# Nanobody variants against a bacteriocin immunity protein

Target, bacteriocin immunity protein: MSTDKDLTVRANAKQYIDDLYNQLIVRKDQSSELRDITDVLLQSYKKMDDVKNPEALVNRLVNYIRSQALKAKIHFPSDQENLVIELETIGQRAGLNGVYMADYSDKSQFYSLLEKIPKR

Starting nanobody, numbered sequentially along the chain: QVQLVESGGGMVQPGGSLRLSCAASGFTSNNGLMSWVRRAPGKGPEWVSDIGFTGILKWYADSVKGRFTISRDNAKNTLYLQMNSLKPEDTALYYCARLEMVGGGSETHWGQGTQVTVSS

This is the structural model for those sequences.
Amino acid sequence: MSTDKDLTVRANAKQYIDDLYNQLIVRKDQSSELRDITDVLLQSYKKMDDVKNPEALVNRLVNYIRSQALKAKIHFPSDQENLVIELETIGQRAGLNGVYMADYSDKSQFYSLLEKIPKR
Amino acid sequence: QVQLVESGGGMVQPGGSLRLSCAASGFTSNNGLMSWVRRAPGKGPEWVSDIGFTGILKWYADSVKGRFTISRDNAKNTLYLQMNSLKPEDTALYYCARLEMVGGGSETHWGQGTQVTVSS
Repeated sequence: MSTDKDLTVRANAKQYIDDLYNQLIVRKDQSSELRDITDVLLQSYKKMDDVKNPEALVNRLVNYIRSQALKAKIHFPSDQENLVIELETIGQRAGLNGVYMADYSDKSQFYSLLEKIPKR
Repeated sequence: QVQLVESGGGMVQPGGSLRLSCAASGFTSNNGLMSWVRRAPGKGPEWVSDIGFTGILKWYADSVKGRFTISRDNAKNTLYLQMNSLKPEDTALYYCARLEMVGGGSETHWGQGTQVTVSS
């Protein structure tokens, strides 16, 4: 069972993920990288209530988003950028607990071994 | 060269108020999460509150929720903790902490602490 602190983190993360996802899926400039970002947003949303460390998941999510956006030169208007910034704040709490760096460009980190990774 | 300097501690009667400040300098970015952590006599460190760099997201330990308010002024690189309705249990050395992102990871920086004593 999550603590009250964890429940608030999960709720905030899910709201920001949902808002960002809905803004990205209607963009006209749908590159493979943008679709990978929306796939990972949806997967993170689905897993948020079940993961042991929601801040670590959000940290990986934001780094993946930034990596793909850099790769594809995706520009986030201020509304979208603000959502990424608030997710980044949530993910930074994992750093205060002394947590780790990982390969942020790997889409597979968001899927279990039994799940199908959407190919884009 | 990074430095965190806490101030505003002192002695106060139960029910009283204090405002702690933490002046930050030498950091290369403004986007770090900041925190208050306290250490009561004979106890290990206890997390008190976090604030994101925009100030939108704030978190509090259950023991202080409703009585303490965290804030930050990014123009002055200063973190604050308004402590109201103080109890003897709040007696502790209060530390400021800040996350700094460095190449390949993150580091947490700590101040020296400011003493808060709530005498019955």

All structures and outcomes here are computed predictions, not laboratory measurements.

## CDR2 and CDR3 loops

Step 1 combines L57N and L99I and is predicted to be deleterious. In the binder, CDR2 Leu57 lies against target Tyr16, Glu86, Thr89 and Ile90, while CDR3 Leu99 meets target Gln92 and Gly95. The variant cannot be placed reliably. Polar asparagine may suit the first patch poorly, but the two changes cannot be judged separately.

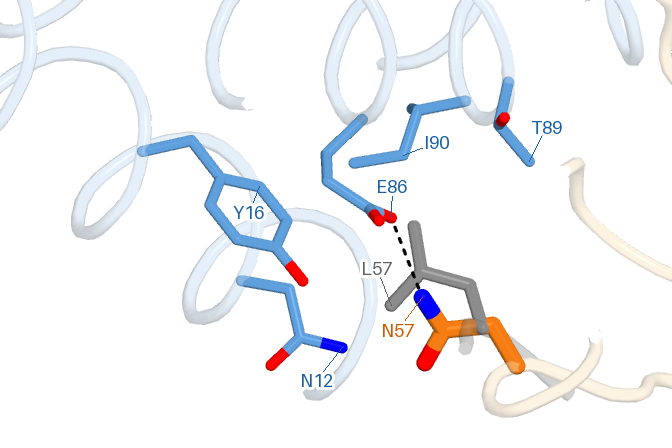
L57N near target Tyr16, Glu86, Thr89 and Ile90, with the old side chain gray, the new one orange and target residues blue. The close-ups each come from a single predicted structure, whose polar contacts are dashed; a bond that most other predictions lack is treated as absent in the text.

In step 2, S106L ranks lower than the parent sequence, which is still the starting nanobody. CDR3 Ser106 only grazes target Gly95 and Val99. With leucine the binding geometry is uncertain, so contacts do not explain the decline.

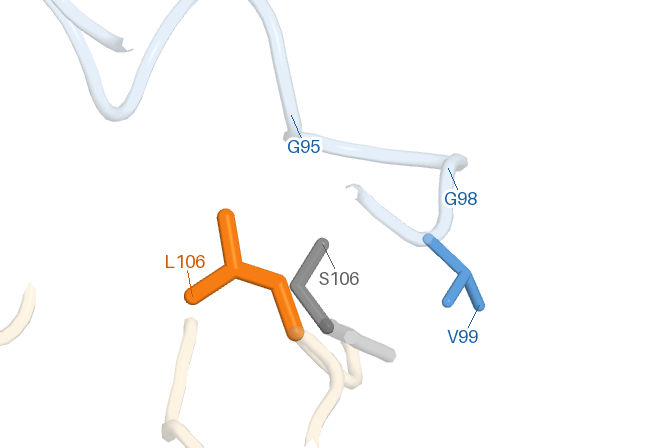
S106L beside target Gly95, Gly98 and Val99.

Step 3, M101S, is predicted to be harmful. CDR3 Met101 has no persistent target contact, and the serine variant yields no dependable complex, leaving the cause unclear.

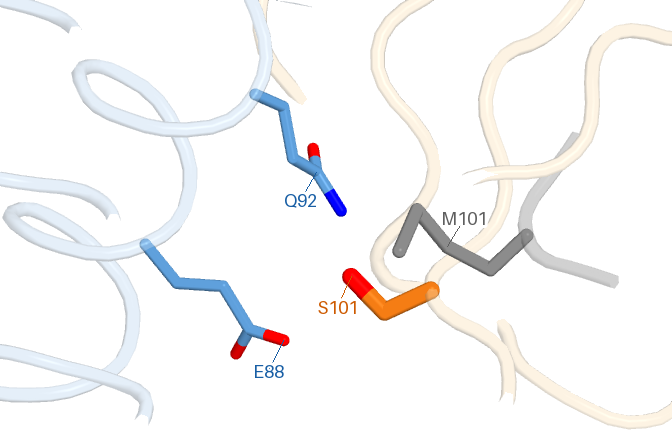
M101S with target Glu88 and Gln92.

## Around target Arg93

With S35N and D50A, the step 4 variant is predicted to bind worse. CDR1 Ser35 has no stable partner on the target, but CDR2 Asp50 forms a salt bridge with Arg93 on a target helix. Alanine cannot supply that charge, which may be why no clear pose emerges, although S35N could also contribute.

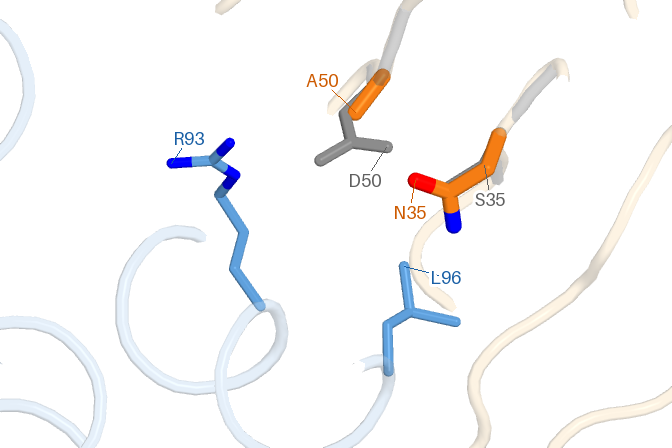
S35N and D50A, overlaid on the parent's pose, near target Arg93 and Leu96.

Step 5 introduces W59R, which ranks lower. CDR2 Trp59 rests against target Thr89 and Arg93, whereas the arginine variant has no reliable placement. The change removes a broad aromatic surface and probably brings like charges together.

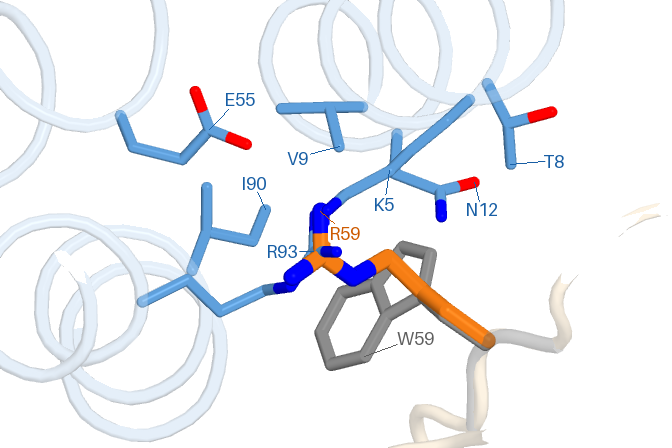
W59R, overlaid on the parent's pose, with target residues including Val9, Ile90 and Arg93.

D50Q, in step 6, is predicted to be deleterious. Glutamine is polar but uncharged, so it cannot reproduce the salt bridge from binder Asp50 to target Arg93, and the modelled complex becomes uncertain. This single change suggests that polarity alone is insufficient here.

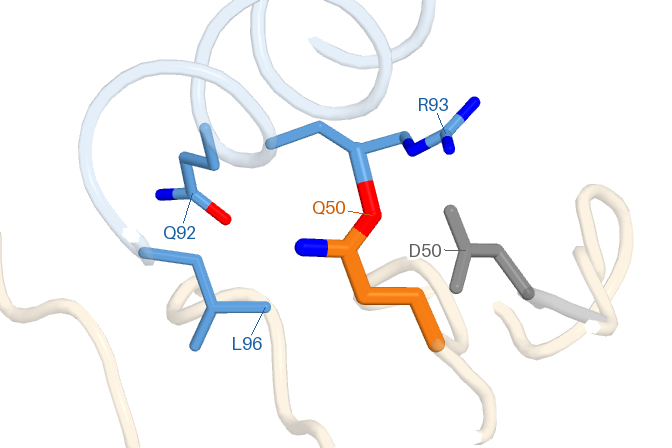
D50Q beside target Gln92, Arg93 and Leu96.

## CDR3 and the edge of CDR2

Step 7, G104Y, is predicted to be neutral and is not retained. Binder Gly104 only brushes target Met101. The new tyrosine lies against target loop residues Met101 and Tyr104, with a backbone hydrogen bond to the latter. However, binder Leu57 loses contact with target Glu86, so gains and losses may cancel.

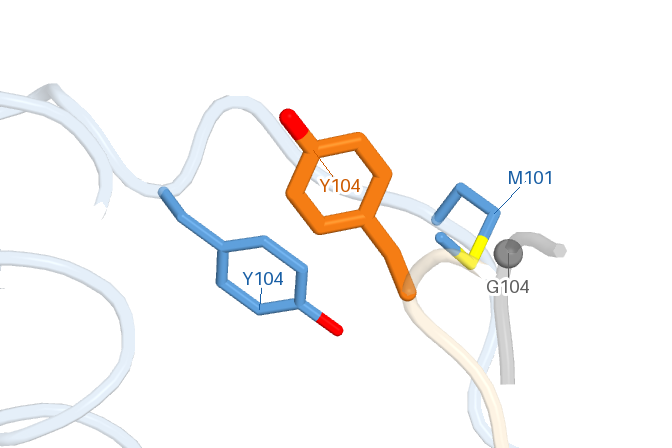
G104Y near target Met101 and Tyr104, with the parent binder overlaid on the new pose.

The step 8 change, L99W, is predicted to be harmful. Binder Leu99 sits against target Gln92 and Gly95, and no convincing pose is found with tryptophan. Its double ring may be too bulky so close to the helix.

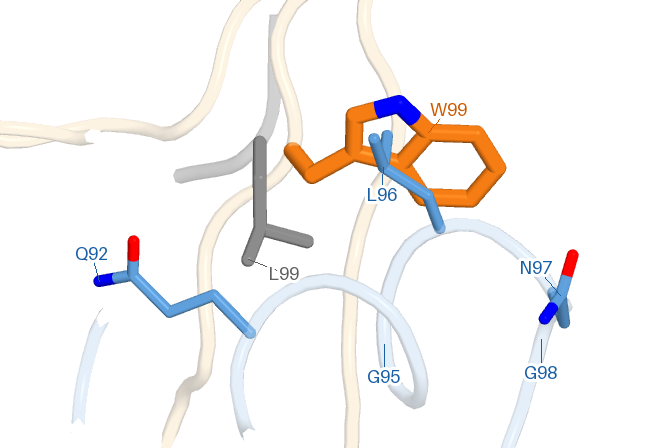
L99W, overlaid on the parent's pose, near target Gln92, Gly95 and Leu96.

In step 9, K58I ranks higher, and this variant becomes the parent sequence. Neither lysine nor isoleucine at this CDR2 position touches the target consistently, so direct contacts do not explain the gain. A β-branched residue might steady the strand carrying binder Leu57 and Trp59.

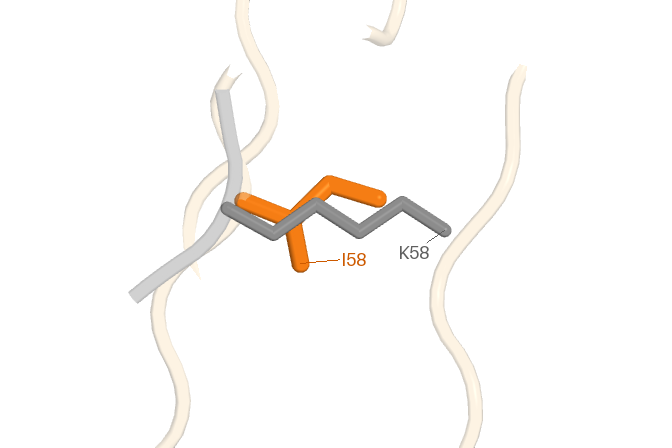
K58I, with no target residue near enough to be drawn.

Step 10 pairs M101S with S106L and is predicted to be beneficial, so both are carried forward. In the parent sequence, binder Met101 now contacts target Met101, and binder Ser106 skims target Gly95. The new Ser101 lightly touches target Glu88 and Gln92. Leu106 nestles among target Asn59, Gln92, Ala94, Gly95 and Tyr100, and its backbone hydrogen-bonds to that of Tyr100. Binder Asn31 also gains a hydrogen bond to target Glu88.

Each change ranks lower on its own in the starting nanobody. A smaller residue at 101 may let CDR3 settle so that leucine can bury its nonpolar surface. Because K58I is also present now, the reversal could reflect that background, the pairing, or both.

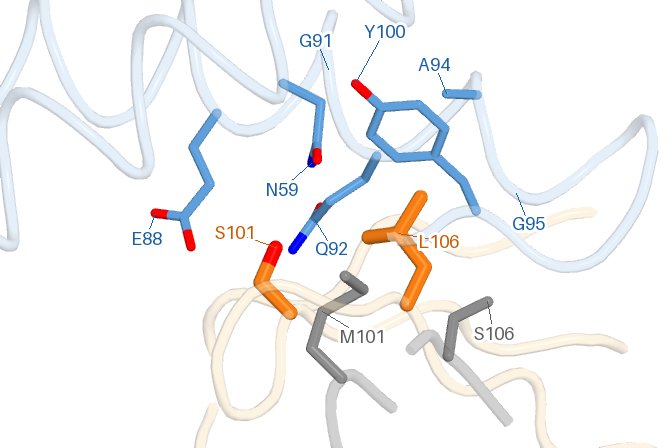
M101S and S106L among target Asn59, Glu88, Gln92, Ala94, Gly95 and Tyr100.

L99V, in step 11, is predicted to be helpful and joins the parent sequence. Binder Leu99 contacts target Gln92, Gly95 and Leu96. Valine gives up Gly95 but keeps the other two, and binder Ser101 gains a hydrogen bond to target Gln92. The shorter side chain may let the loop sit closer to the helix, consistent with the result for tryptophan.

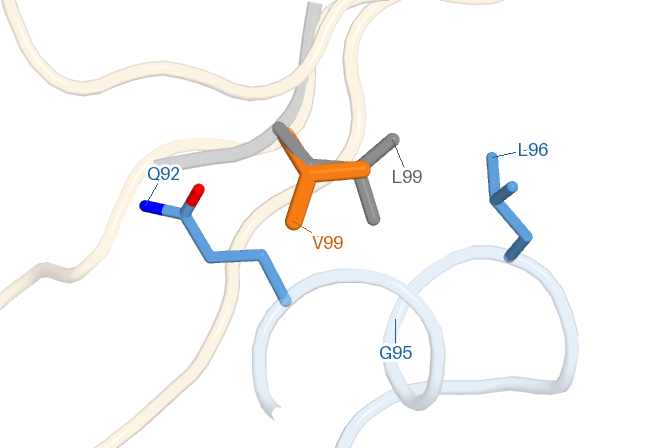
L99V against target Gln92, Gly95 and Leu96.

## CDR1 and CDR2 along the target helix

Step 12, L57R, ranks far lower than the parent sequence. Binder Leu57 fills the patch formed by target Tyr16, Glu86, Thr89 and Ile90, and the arginine variant cannot be positioned with confidence. Despite the nearby glutamate, this site appears to prefer a nonpolar side chain, which also fits step 1.

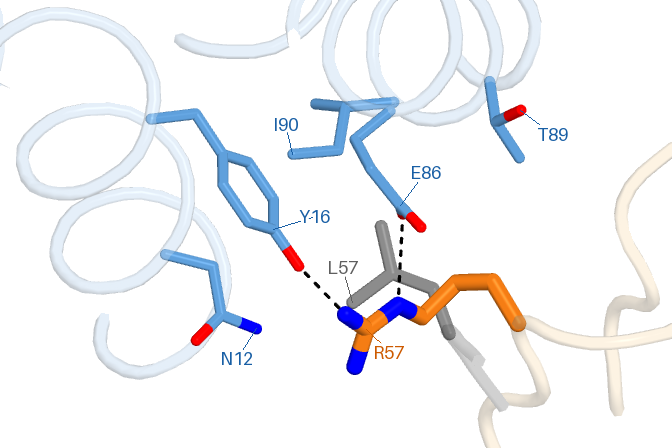
L57R near target Tyr16, Glu86, Thr89 and Ile90.

In step 13, D50L is predicted to be strongly deleterious. Leucine resembles binder Asp50 in shape but offers target Arg93 no salt bridge, and no dependable complex results. Every variant that removes this negative charge ranks lower, suggesting that the ion pair matters.

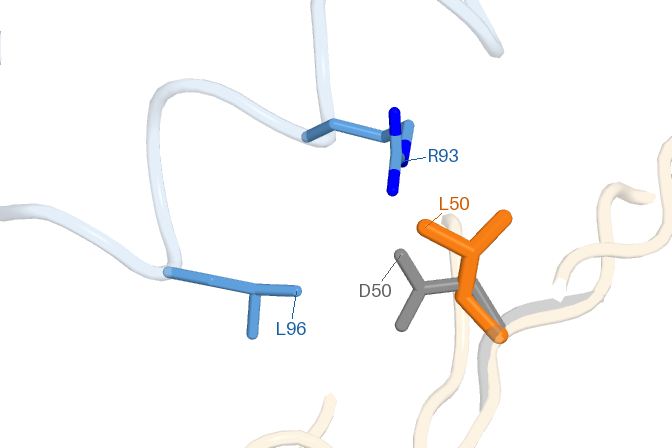
D50L, overlaid on the parent's pose, beside target Arg93 and Leu96.

The step 14 variant, L33F, is predicted to bind far worse. CDR1 Leu33 lies against target Gln92, Arg93 and Leu96 and makes a backbone hydrogen bond to Gln92. Phenylalanine keeps those neighbours and adds target Thr89, while binder Trp59 reaches target Val9. However, the backbone hydrogen bond disappears, as does the bond between binder Asn31 and target Glu88. The larger ring may displace CDR1, at a cost that extra packing does not repay.

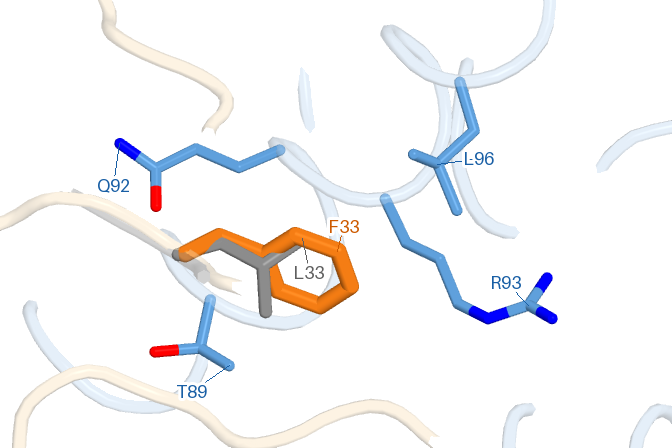
L33F against target Thr89, Gln92, Arg93 and Leu96.

## The helical face from target Glu88 to Leu96

Step 15 introduces S101H, which ranks lower. Binder Ser101 hydrogen-bonds to both target Glu88 and Gln92. Histidine still bonds to Glu88 and leans against it, but loses the bond to Gln92. A small hydroxyl group seems better suited to bridging the two.

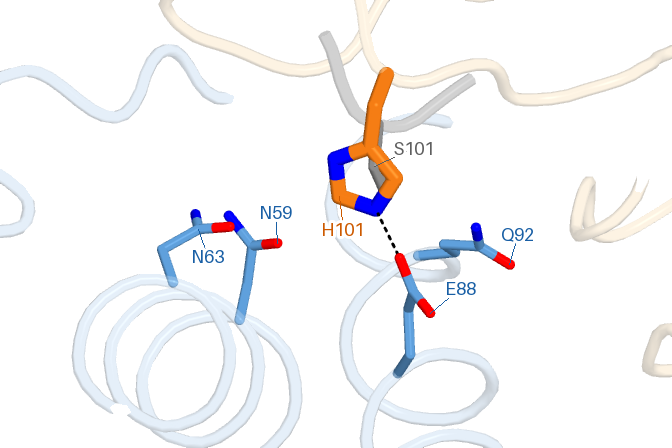
S101H with target Asn59, Asn63, Glu88 and Gln92.

Together, W59R and V99W in step 16 are predicted to be very harmful. In the parent sequence, Trp59 covers target Thr89, Ile90 and Arg93, and Val99 meets target Gln92 and Leu96. The variant has no well-defined pose. Charge repulsion and crowding are both plausible, as in steps 5 and 8, but their shares cannot be separated.

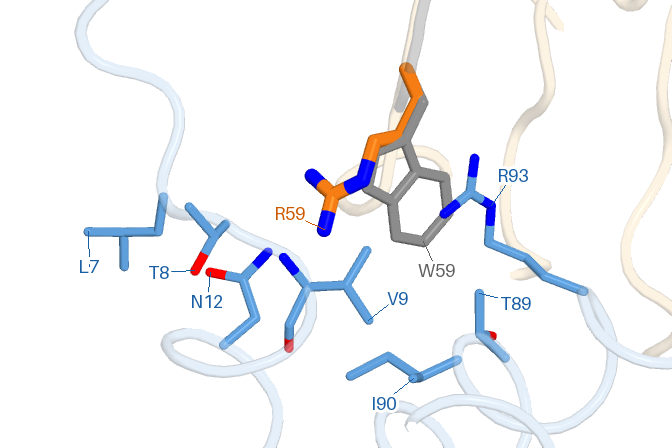
W59R, overlaid on the parent's pose, with target residues including Thr89, Ile90 and Arg93.

T108I, in step 17, is predicted to be neutral, and the parent sequence is unchanged. CDR3 Thr108 hydrogen-bonds to the backbone of target Gly95, whereas isoleucine touches target Leu96. A polar contact appears to be traded for a nonpolar one of similar value.

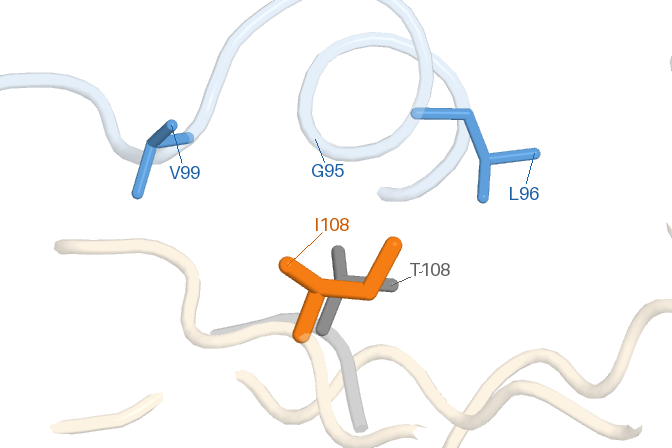
T108I beside target Gly95, Leu96 and Val99.

## The whole interface

The best design carries K58I, L99V, M101S and S106L. It ranks far higher than the starting nanobody, and its interface is predicted with confidence.

Its sequence is: QVQLVESGGGMVQPGGSLRLSCAASGFTSNNGLMSWVRRAPGKGPEWVSDIGFTGILIWYADSVKGRFTISRDNAKNTLYLQMNSLKPEDTALYYCARVESVGGGLETHWGQGTQVTVSS

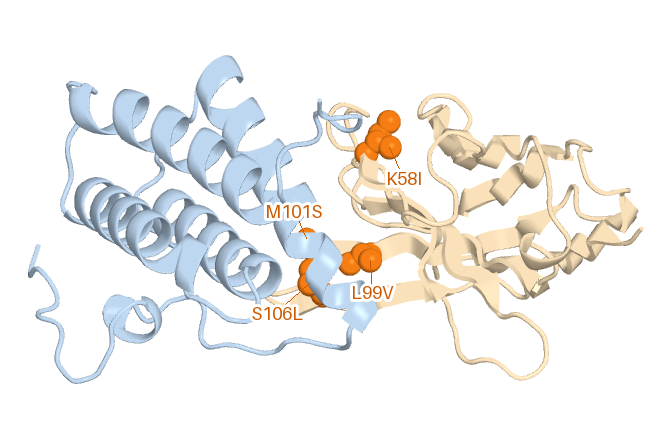
The final complex, with the target pale blue, the binder pale orange and side chains that differ from the start as orange spheres.

The predictions favor a binder that follows the target helix from Glu86 to Leu96. In CDR2, they favor a negative charge at 50 facing target Arg93, a nonpolar leucine at 57 near target Tyr16 and Ile90, and an aromatic tryptophan at 59. Isoleucine is preferred to lysine at 58, though it makes no steady contact. In CDR1, leucine at 33 fits alongside the hydrogen bonds to target Glu88 and Gln92.

In CDR3, they favor a compact valine at 99 and, as a pair in the Ile58 background, a small polar serine at 101 with a leucine at 106 that reaches target Tyr100. Binder positions 104 and 108 tolerate the changes tried, without gain. The predictions argue against removing the charge at 50, placing arginine at 57 or 59, and adding bulky rings at 33, 99 or 101, even where a larger side chain makes new contacts.